Shaping a nanobody against a GCN5-related N-acetyltransferase

The target was a GCN5-related N-acetyltransferase from Rhodoferax ferrireducens. The site was a largely hydrophobic patch formed by a helix and several strands, bordered by loops carrying polar and charged residues.

Target sequence: MSLPNPHDAMQSLEQAIACGEVRLQKGRVDPTLWMTVDKPNGEMRLTYVRLEASKVVALVMAIACDPYESKPCFNLGYAVAEPCRRKGYAKEIVKSAIAEMKTGFGGAGIVEFYVEAIVGEDNLASIRVAEQVISTSFNSKPDGFTGVPIRQYLLRVAGDTVIHTPK

Starting nanobody: EVQLVESGGGLVQAGGSLRLSCAASGSDSSILLSRWYRQAPGKQRELVASITFFGGTNYVDSVKGRFTISRDNAENTLYLQMNSLKPEDTAVYYCWDQFFLADDEEYWGQGTQVTVSS

Structure prediction before any mutation:
């Protein structure tokens, strides 16, 4: 639930793909996953999608945010198309996206980064996903403006550096 | 098609400074890792400095404290500020970019000559 309207976000992405405004590449770890990157306002945004018959059935957006522990940090959001909800797509695509980030960043020597999910305590579906694929623990805090409790789930992603010698 | 164009090289006295720039033309802004390499006459090309999109940097020991790599992510421009230059820094300097999504495509610039006189 980190997207304000996941249906609108998925429709926007479908339109951009159809118009050729977005170029998708296959995943390195999972070639059935599609991905793209852009930098709205100079900040890196990674988008991972599942397609079925040219429809976006699930997506993850990873948006660079303030560093955590002096390492890159990404706020993860996800959406699943209404007909595909409660079929495990959210858990599956979040796991796959994190694996893709680990591989891609590792190739560039970024061997430690964080992913976070900020979830309202009233959002049980997002809590279940975060608990299964990000962390079994969380930091609890009130939202400074609304007072509604939120949970910050954090995962440290660490891997081995792949030494790359240019061709 | 991506092309990398270096500028800022030239002749400078020892102890002087130069700032190299590398502009990526035709780029869609998916550059994750950038590097400067240099090649002195009769030597192999060596890594000088690297920077990631997120600002993580590395330097070869011989330039630490003298050279600074930086990147303008909005303009896709890579820089190398070279201070306290020594004759041993004389080389052709090359920029190198690796794109995150373009099938791990790598691009080299044509190089810019830096000559440090004693």
């Amino acid at each position: 639930m980190s997207l304000p309207n996941p249906h609108d976000a998925m429709q926007s992405l479908e339109q951009a793909i159809a118009c050729g405004e977005v170029r998708l590449q296959k995943g390195r770890v999972d070639p059935t996953l599609w991905m793209t990157v852009d930098k709205p306002n100079g900040e890196m945004r990674l988008t991972y999608v599942r397609l079925e018959a040219s429809k976006v059935v699930a997506l993850v957006m990873a948006i660079a945010c303030d560093p955590y522990e002096s390492k890159p940090c990404f706020n993860l959001g996800y959406a699943v198309a209404e007909p595909c909800r409660r079929k495990g797509y959210a858990k599956e695509i979040v796991k796959s996206a994190i694996a893709e980030m680990k591989t891609g960043f590792g190739g560039a020597g970024i061997v430690e980064f964080y992913v976070e999910a900020i979830v309202g305590e009233d959002n049980l579906a997002s809590i279940r996903v975060a608990e299964q694929v990000i962390s079994t623990s969380f930091n609890s805090k009130p939202d400074g403006f609304t007072g509604v409790p939120i949970r910050q789930y954090l995962l440290r992603v660490a891997g081995d550096t792949v030494i790359h010698t240019p061709k | 098609e991506v092309q990398l164009v270096e500028s800022g090289g030239g002749l400078v006295q020892a102890g002087g400074s130069l700032r190299l720039s590398c502009a990526a033309s035709g780029s869609d802004s998916s550059i994750l890792l950038s590097r400067w390499y240099r090649q002195a006459p009769g030597k192999q090309r060596e890594l000088v400095a690297s920077i990631t999109f997120f600002g993580g940097t590395n330097y070869v020991d011989s330039v630490k404290g003298r050279f600074t790599i930086s990147r303008d992510n909005a303009e896709n421009t890579l820089y190398l500020q070279m201070n306290s230059l020594k004759p041993e820094d004389t080389a052709v300097y090359y920029c190198w970019d690796q794109f995150f999504l373009a099938d791990d495509e790598e691009y080299w610039g044509q190089g810019t000559q830096v000559t440090v006189s004693s």

All structures and outcomes here were computed rather than measured, and real binding may differ. Numbering is sequential along each chain and follows no antibody scheme. Every substitution was in the binder, and each trial was made from and compared with the baseline, the best design so far.

Trial 1, D104->T, replaced a CDR3 aspartate that formed a salt bridge with target R28. The rank was essentially unchanged. Threonine found no lasting partner, suggesting that the bridge contributed little, as is common for charges exposed to water.

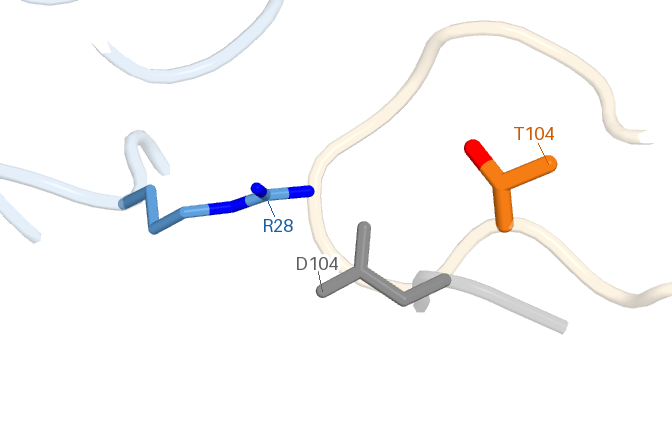
D104->T near target R28, with the old side chain gray, the new one orange and the target blue. Here and below, any dashes link polar atoms that lie close in one sampled model; some don't hold up in repeat predictions, and the text doesn't count them.

Trial 2 was T52->V + L101->G + A102->V. In CDR2, T52 lay against target I110; in CDR3, L101 covered target Q25, M35, T36 and V37, and A102 grazed Q25. The variant ranked far lower and could not be placed reliably. Glycine removes the leucine's packing surface and loosens the backbone, a plausible cause, though either valine could have contributed.

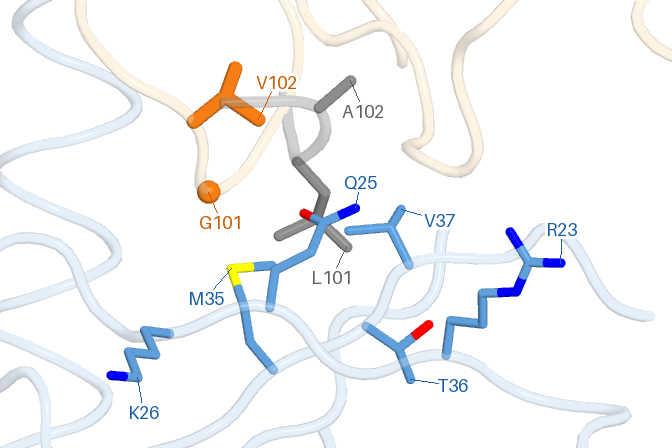
L101->G + A102->V near target Q25, M35, T36 and V37.

Trial 3, L32->V + T52->K, changed two neighbors of target I110, with L32 of CDR1 also touching target F105 and A108. The predicted effect was strongly negative, and no dependable complex emerged. A shorter side chain, a charge beside a nonpolar patch, or both may have spoiled the fit.

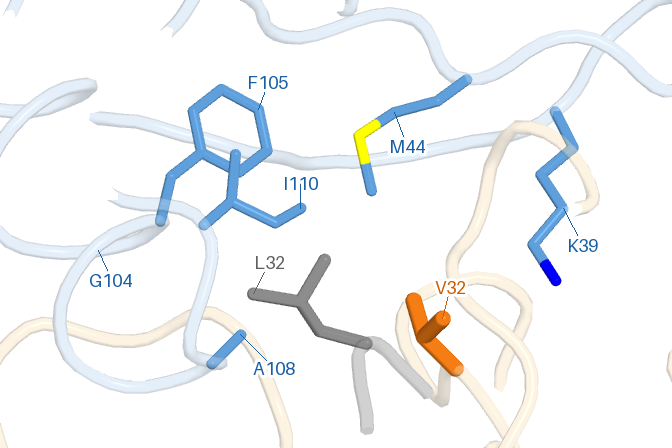
L32->V near target F105, A108 and I110.

Trial 4 combined F53->Y + D103->N + D104->E. F53 rested on target K39 and M44, D103 had no stable partner, and D104 paired with target R28. The design ranked about level. Tyrosine stayed on target M44 and hydrogen-bonded to its backbone, while N103 and E104 only brushed the target. Small gains and losses may have cancelled.

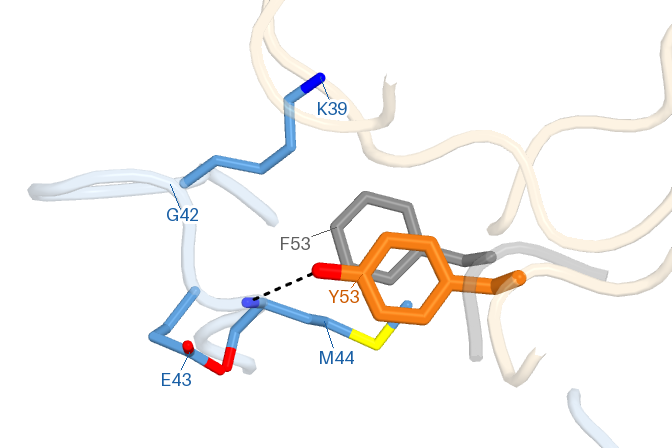
F53->Y near target K39 and M44.

Trial 5 was L33->A + W96->L + F100->Y. L33 touched target A108, W96 met target H164 and P166, and F100 sat among target M35, V37, L46, G104 and F105. This was a better predicted binder and became the baseline. A33 and L96 made less contact, whereas Y100 kept most of the ring's packing and added hydrogen bonds to target Y48, the backbone of target E100 and, through its own backbone, target R28. Those bonds may have helped, but no substitution was tested alone.

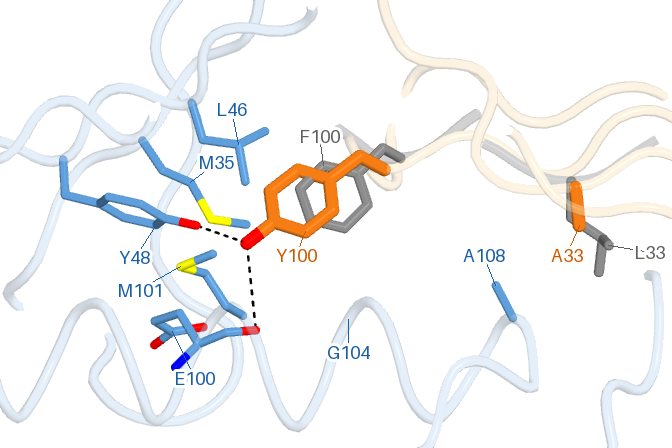
F100->Y + L33->A near target L46, Y48, E100 and A108.

In trial 6, D28->K + R35->M, the aspartate had skimmed target K39 and the arginine had hydrogen-bonded to the backbone of target A108. The predicted effect was neutral. Neither new residue held a contact, so these CDR1 charges appeared dispensable.

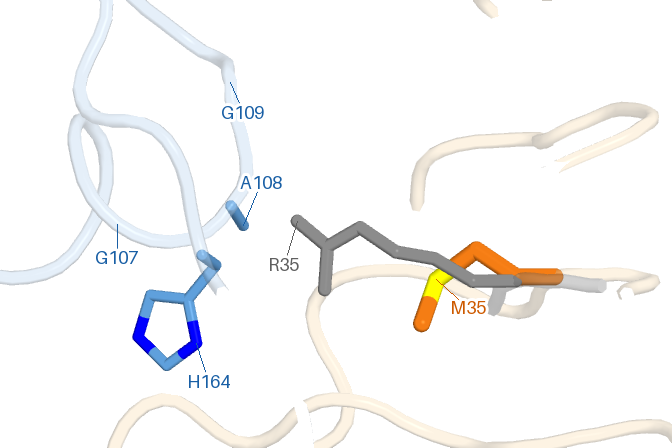
R35->M near target A108 and H164.

Trial 7, L101->T, altered the leucine spanning target Q25, M35, T36 and V37. It ranked lower. Threonine reached only Q25 and V37 of these, and the backbone bond from binder Y100 to target R28 disappeared. A short, polar side chain probably covered this strand less well.

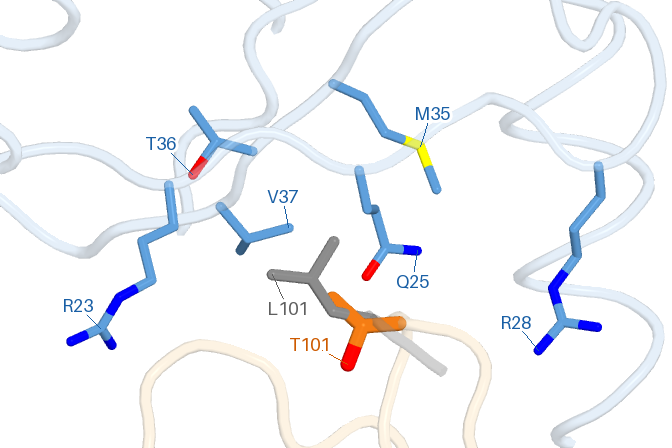
L101->T near target Q25, M35, T36 and V37.

Trial 8, D103->E, lengthened a residue that now touched target Q25 and bonded to it through its own backbone. The rank hardly moved. Glutamate kept that bond and formed a salt bridge with target R23, but binder D104 lost its own bridge to that arginine, apparently an even exchange.

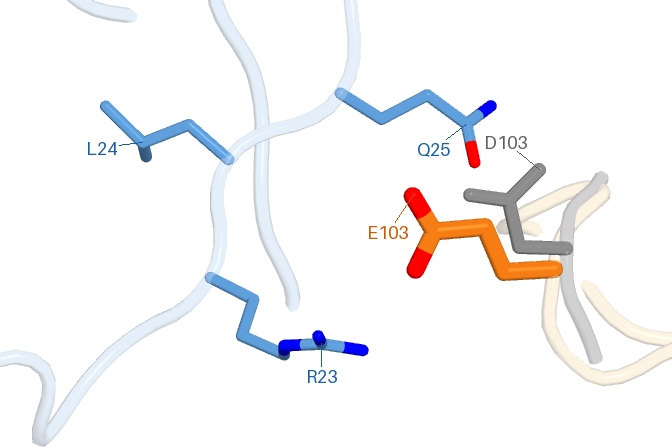
D103->E near target R23 and Q25.

Trial 9 was S30->N + L101->Y + D104->Y. S30 touched target V37, L101 lay across the same strand, and D104 paired with target R23. The result was a poorer predicted binder. N30 and Y104 made only glancing contacts, and Y101 retained just target M35. The ring may have fitted poorly where leucine had lain, although its effect was not isolated.

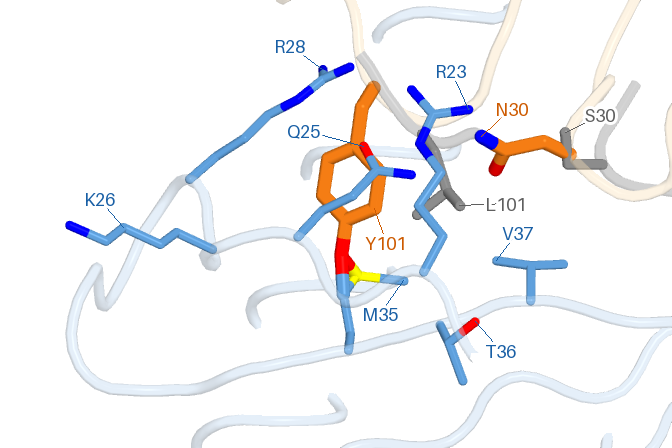
L101->Y + S30->N near target Q25, M35 and V37.

Trial 10 made I31->A + F54->M + Q98->L. I31 grazed target M44, and F54 leaned on target P72. Q98 lay against target A108 and H164, hydrogen-bonding to that histidine and the backbone of target G107. The design ranked much lower, with no trustworthy placement. Leucine cannot make glutamine's side-chain bonds, but lost bulk at the other positions could also have mattered.

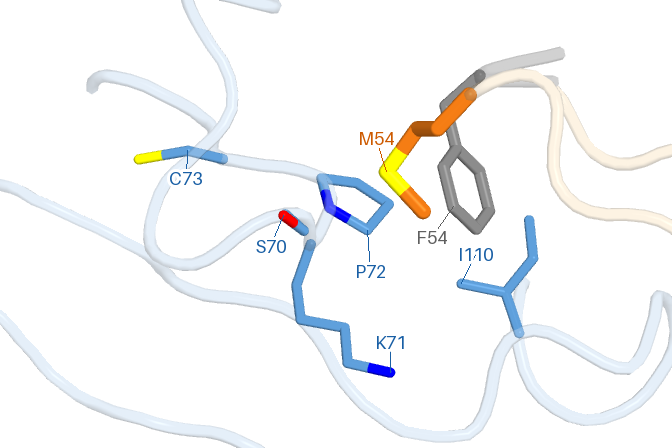
F54->M, overlaid on the earlier design's pose, near target P72 and I110.

Trial 11 was F54->Y + Y100->F + D104->G. F54 touched target P72, Y100 was packed and hydrogen-bonded between helix and strands, and D104 paired with target R23. The predicted effect was negative. Y54 stayed on the proline, F100 lost the hydroxyl's bonds and its contact with target G104 and F105, and G104 of the binder had no steady partner. Glycine may have loosened CDR3, but the causes could not be separated.

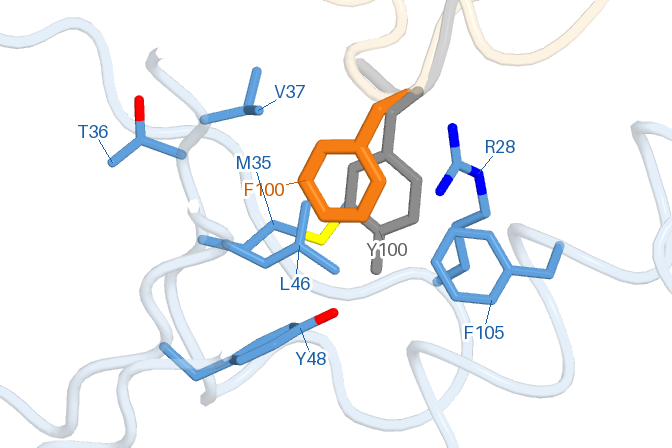
Y100->F near target M35, L46, Y48 and F105.

Trial 12, D104->N, removed the charge that paired with target R23. The variant ranked alongside the baseline. Asparagine made no persistent contact, again suggesting that a salt bridge here was optional.

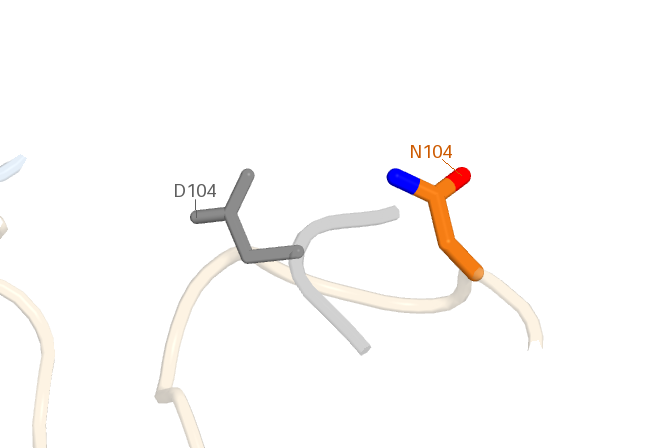
D104->N, with the old binder overlaid on the new pose and no target residue close enough to draw.

Trial 13, D28->T + S29->G, changed an aspartate grazing target K39 and a serine resting on target D38 and K39. There was little predicted effect. T28 held no contact and G29 only faint ones, so this part of CDR1 seemed to carry little of the interface.

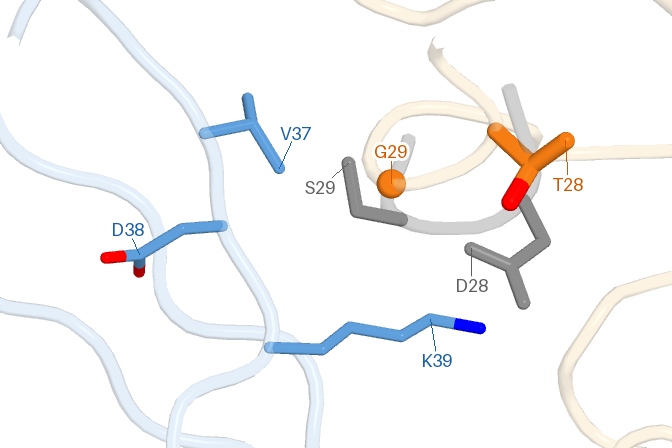
S29->G + D28->T near target V37, D38 and K39.

Trial 14 was S30->I + R35->L. The serine touched target V37, and the arginine bonded to the backbone of target A108. The pair ranked higher and was carried forward. I30 extended along target V37, D38 and K39, while L35 settled against target H164. Added nonpolar packing was the likely benefit, from either position or both.

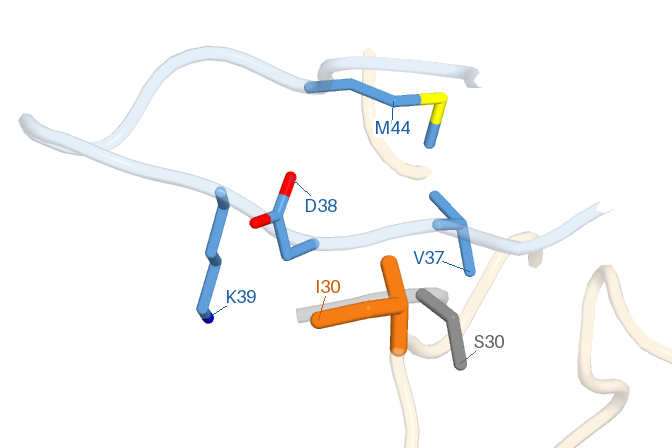
S30->I near target V37, D38 and K39.

Trial 15 combined L96->V + L101->I + D103->R. L96 touched target P166, L101 covered target Q25 and M35 through V37, and D103 also held Q25. It ranked lower. V96 lost the proline, I101 left the strand despite gaining a backbone bond to target R28, and R103 merely brushed that arginine. Binder Q98 also lost contacts, suggesting a wider disturbance of CDR3.

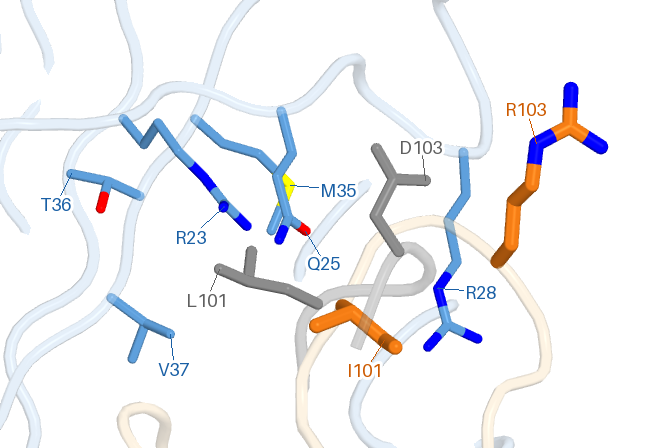
L101->I + D103->R near target Q25, R28, M35 and V37.

Trial 16 made Y100->F alone, removing the hydroxyl that bonded to target Y48 and the backbone of target E100. The rank stayed about the same. Phenylalanine still nestled among target V37, L46, G104 and F105. In this baseline the ring appeared to matter more than the hydroxyl, a caution against crediting those hydrogen bonds for trial 5.

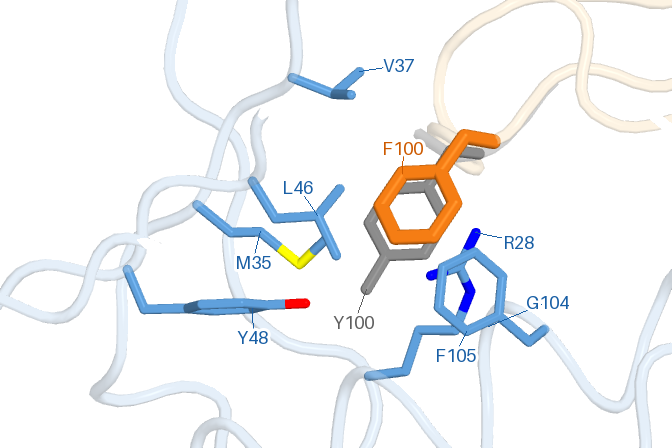
Y100->F near target V37, L46, Y48 and F105.

Trial 17, L32->I, reshaped the side chain against target F105, A108 and I110. The predicted effect was positive, and the variant became the baseline. Isoleucine kept those contacts and added target M44, although binder Y100 lost its bond to target E100. With size unchanged, the different branching probably suited the patch better.

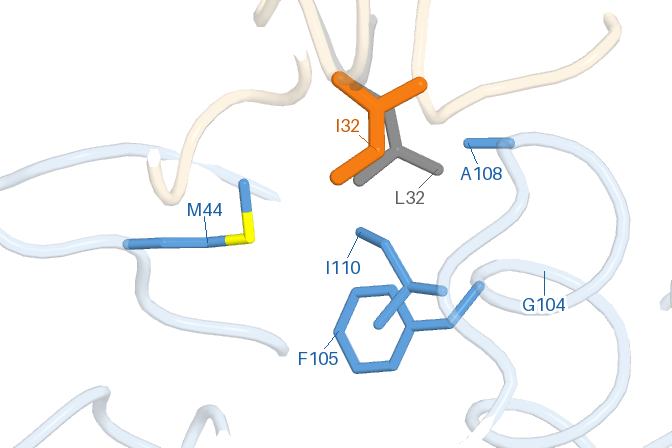
L32->I near target M44, F105, A108 and I110.

Trial 18, T52->S, removed a methyl group from the residue touching target I110. It gave a poorer predicted binder. Serine still touched that isoleucine, so the contacts did not explain the drop.

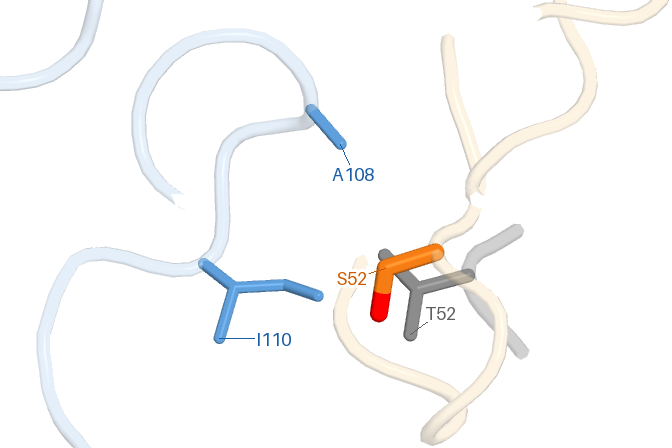
T52->S near target A108 and I110.

The best design came from trial 17 and carried S30->I + L32->I + L33->A + R35->L + W96->L + F100->Y. It ranked far higher than the start, with a confidently predicted interface.

Final nanobody: EVQLVESGGGLVQAGGSLRLSCAASGSDSIIIASLWYRQAPGKQRELVASITFFGGTNYVDSVKGRFTISRDNAENTLYLQMNSLKPEDTAVYYCLDQFYLADDEEYWGQGTQVTVSS

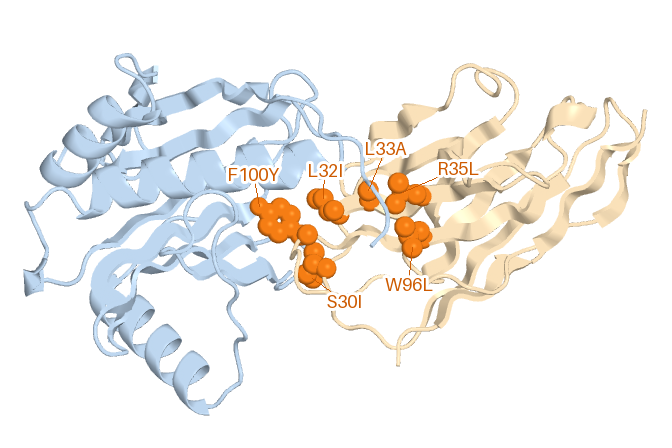
The final complex, with the target pale blue, the binder pale orange and the side chains that differ from the start as orange spheres.

The predictions favored closely fitted nonpolar side chains at the center of this site: isoleucine at binder position 32 against target M44, F105, A108 and I110, an aromatic ring at binder position 100 between helix and strands, and leucine at 101 across target M35 through V37. Binder position 52 preferred threonine to serine, and I30 and L35 were favored as a pair. The best design also retained binder F53 and F54 around target M44, and the hydrogen bonds of binder Q98 to target G107 and H164, though their separate contributions were untested.

The predictions disfavored every variant that replaced binder T52 or L101, and the joint replacement of I31, F54 and Q98. Single polar substitutions at binder positions 103 and 104 made little difference, while glycine or tyrosine at 104 and arginine at 103 appeared only in poorer combinations. Overall, the shape of the packing seemed to matter more for predicted binding than the salt bridges around it.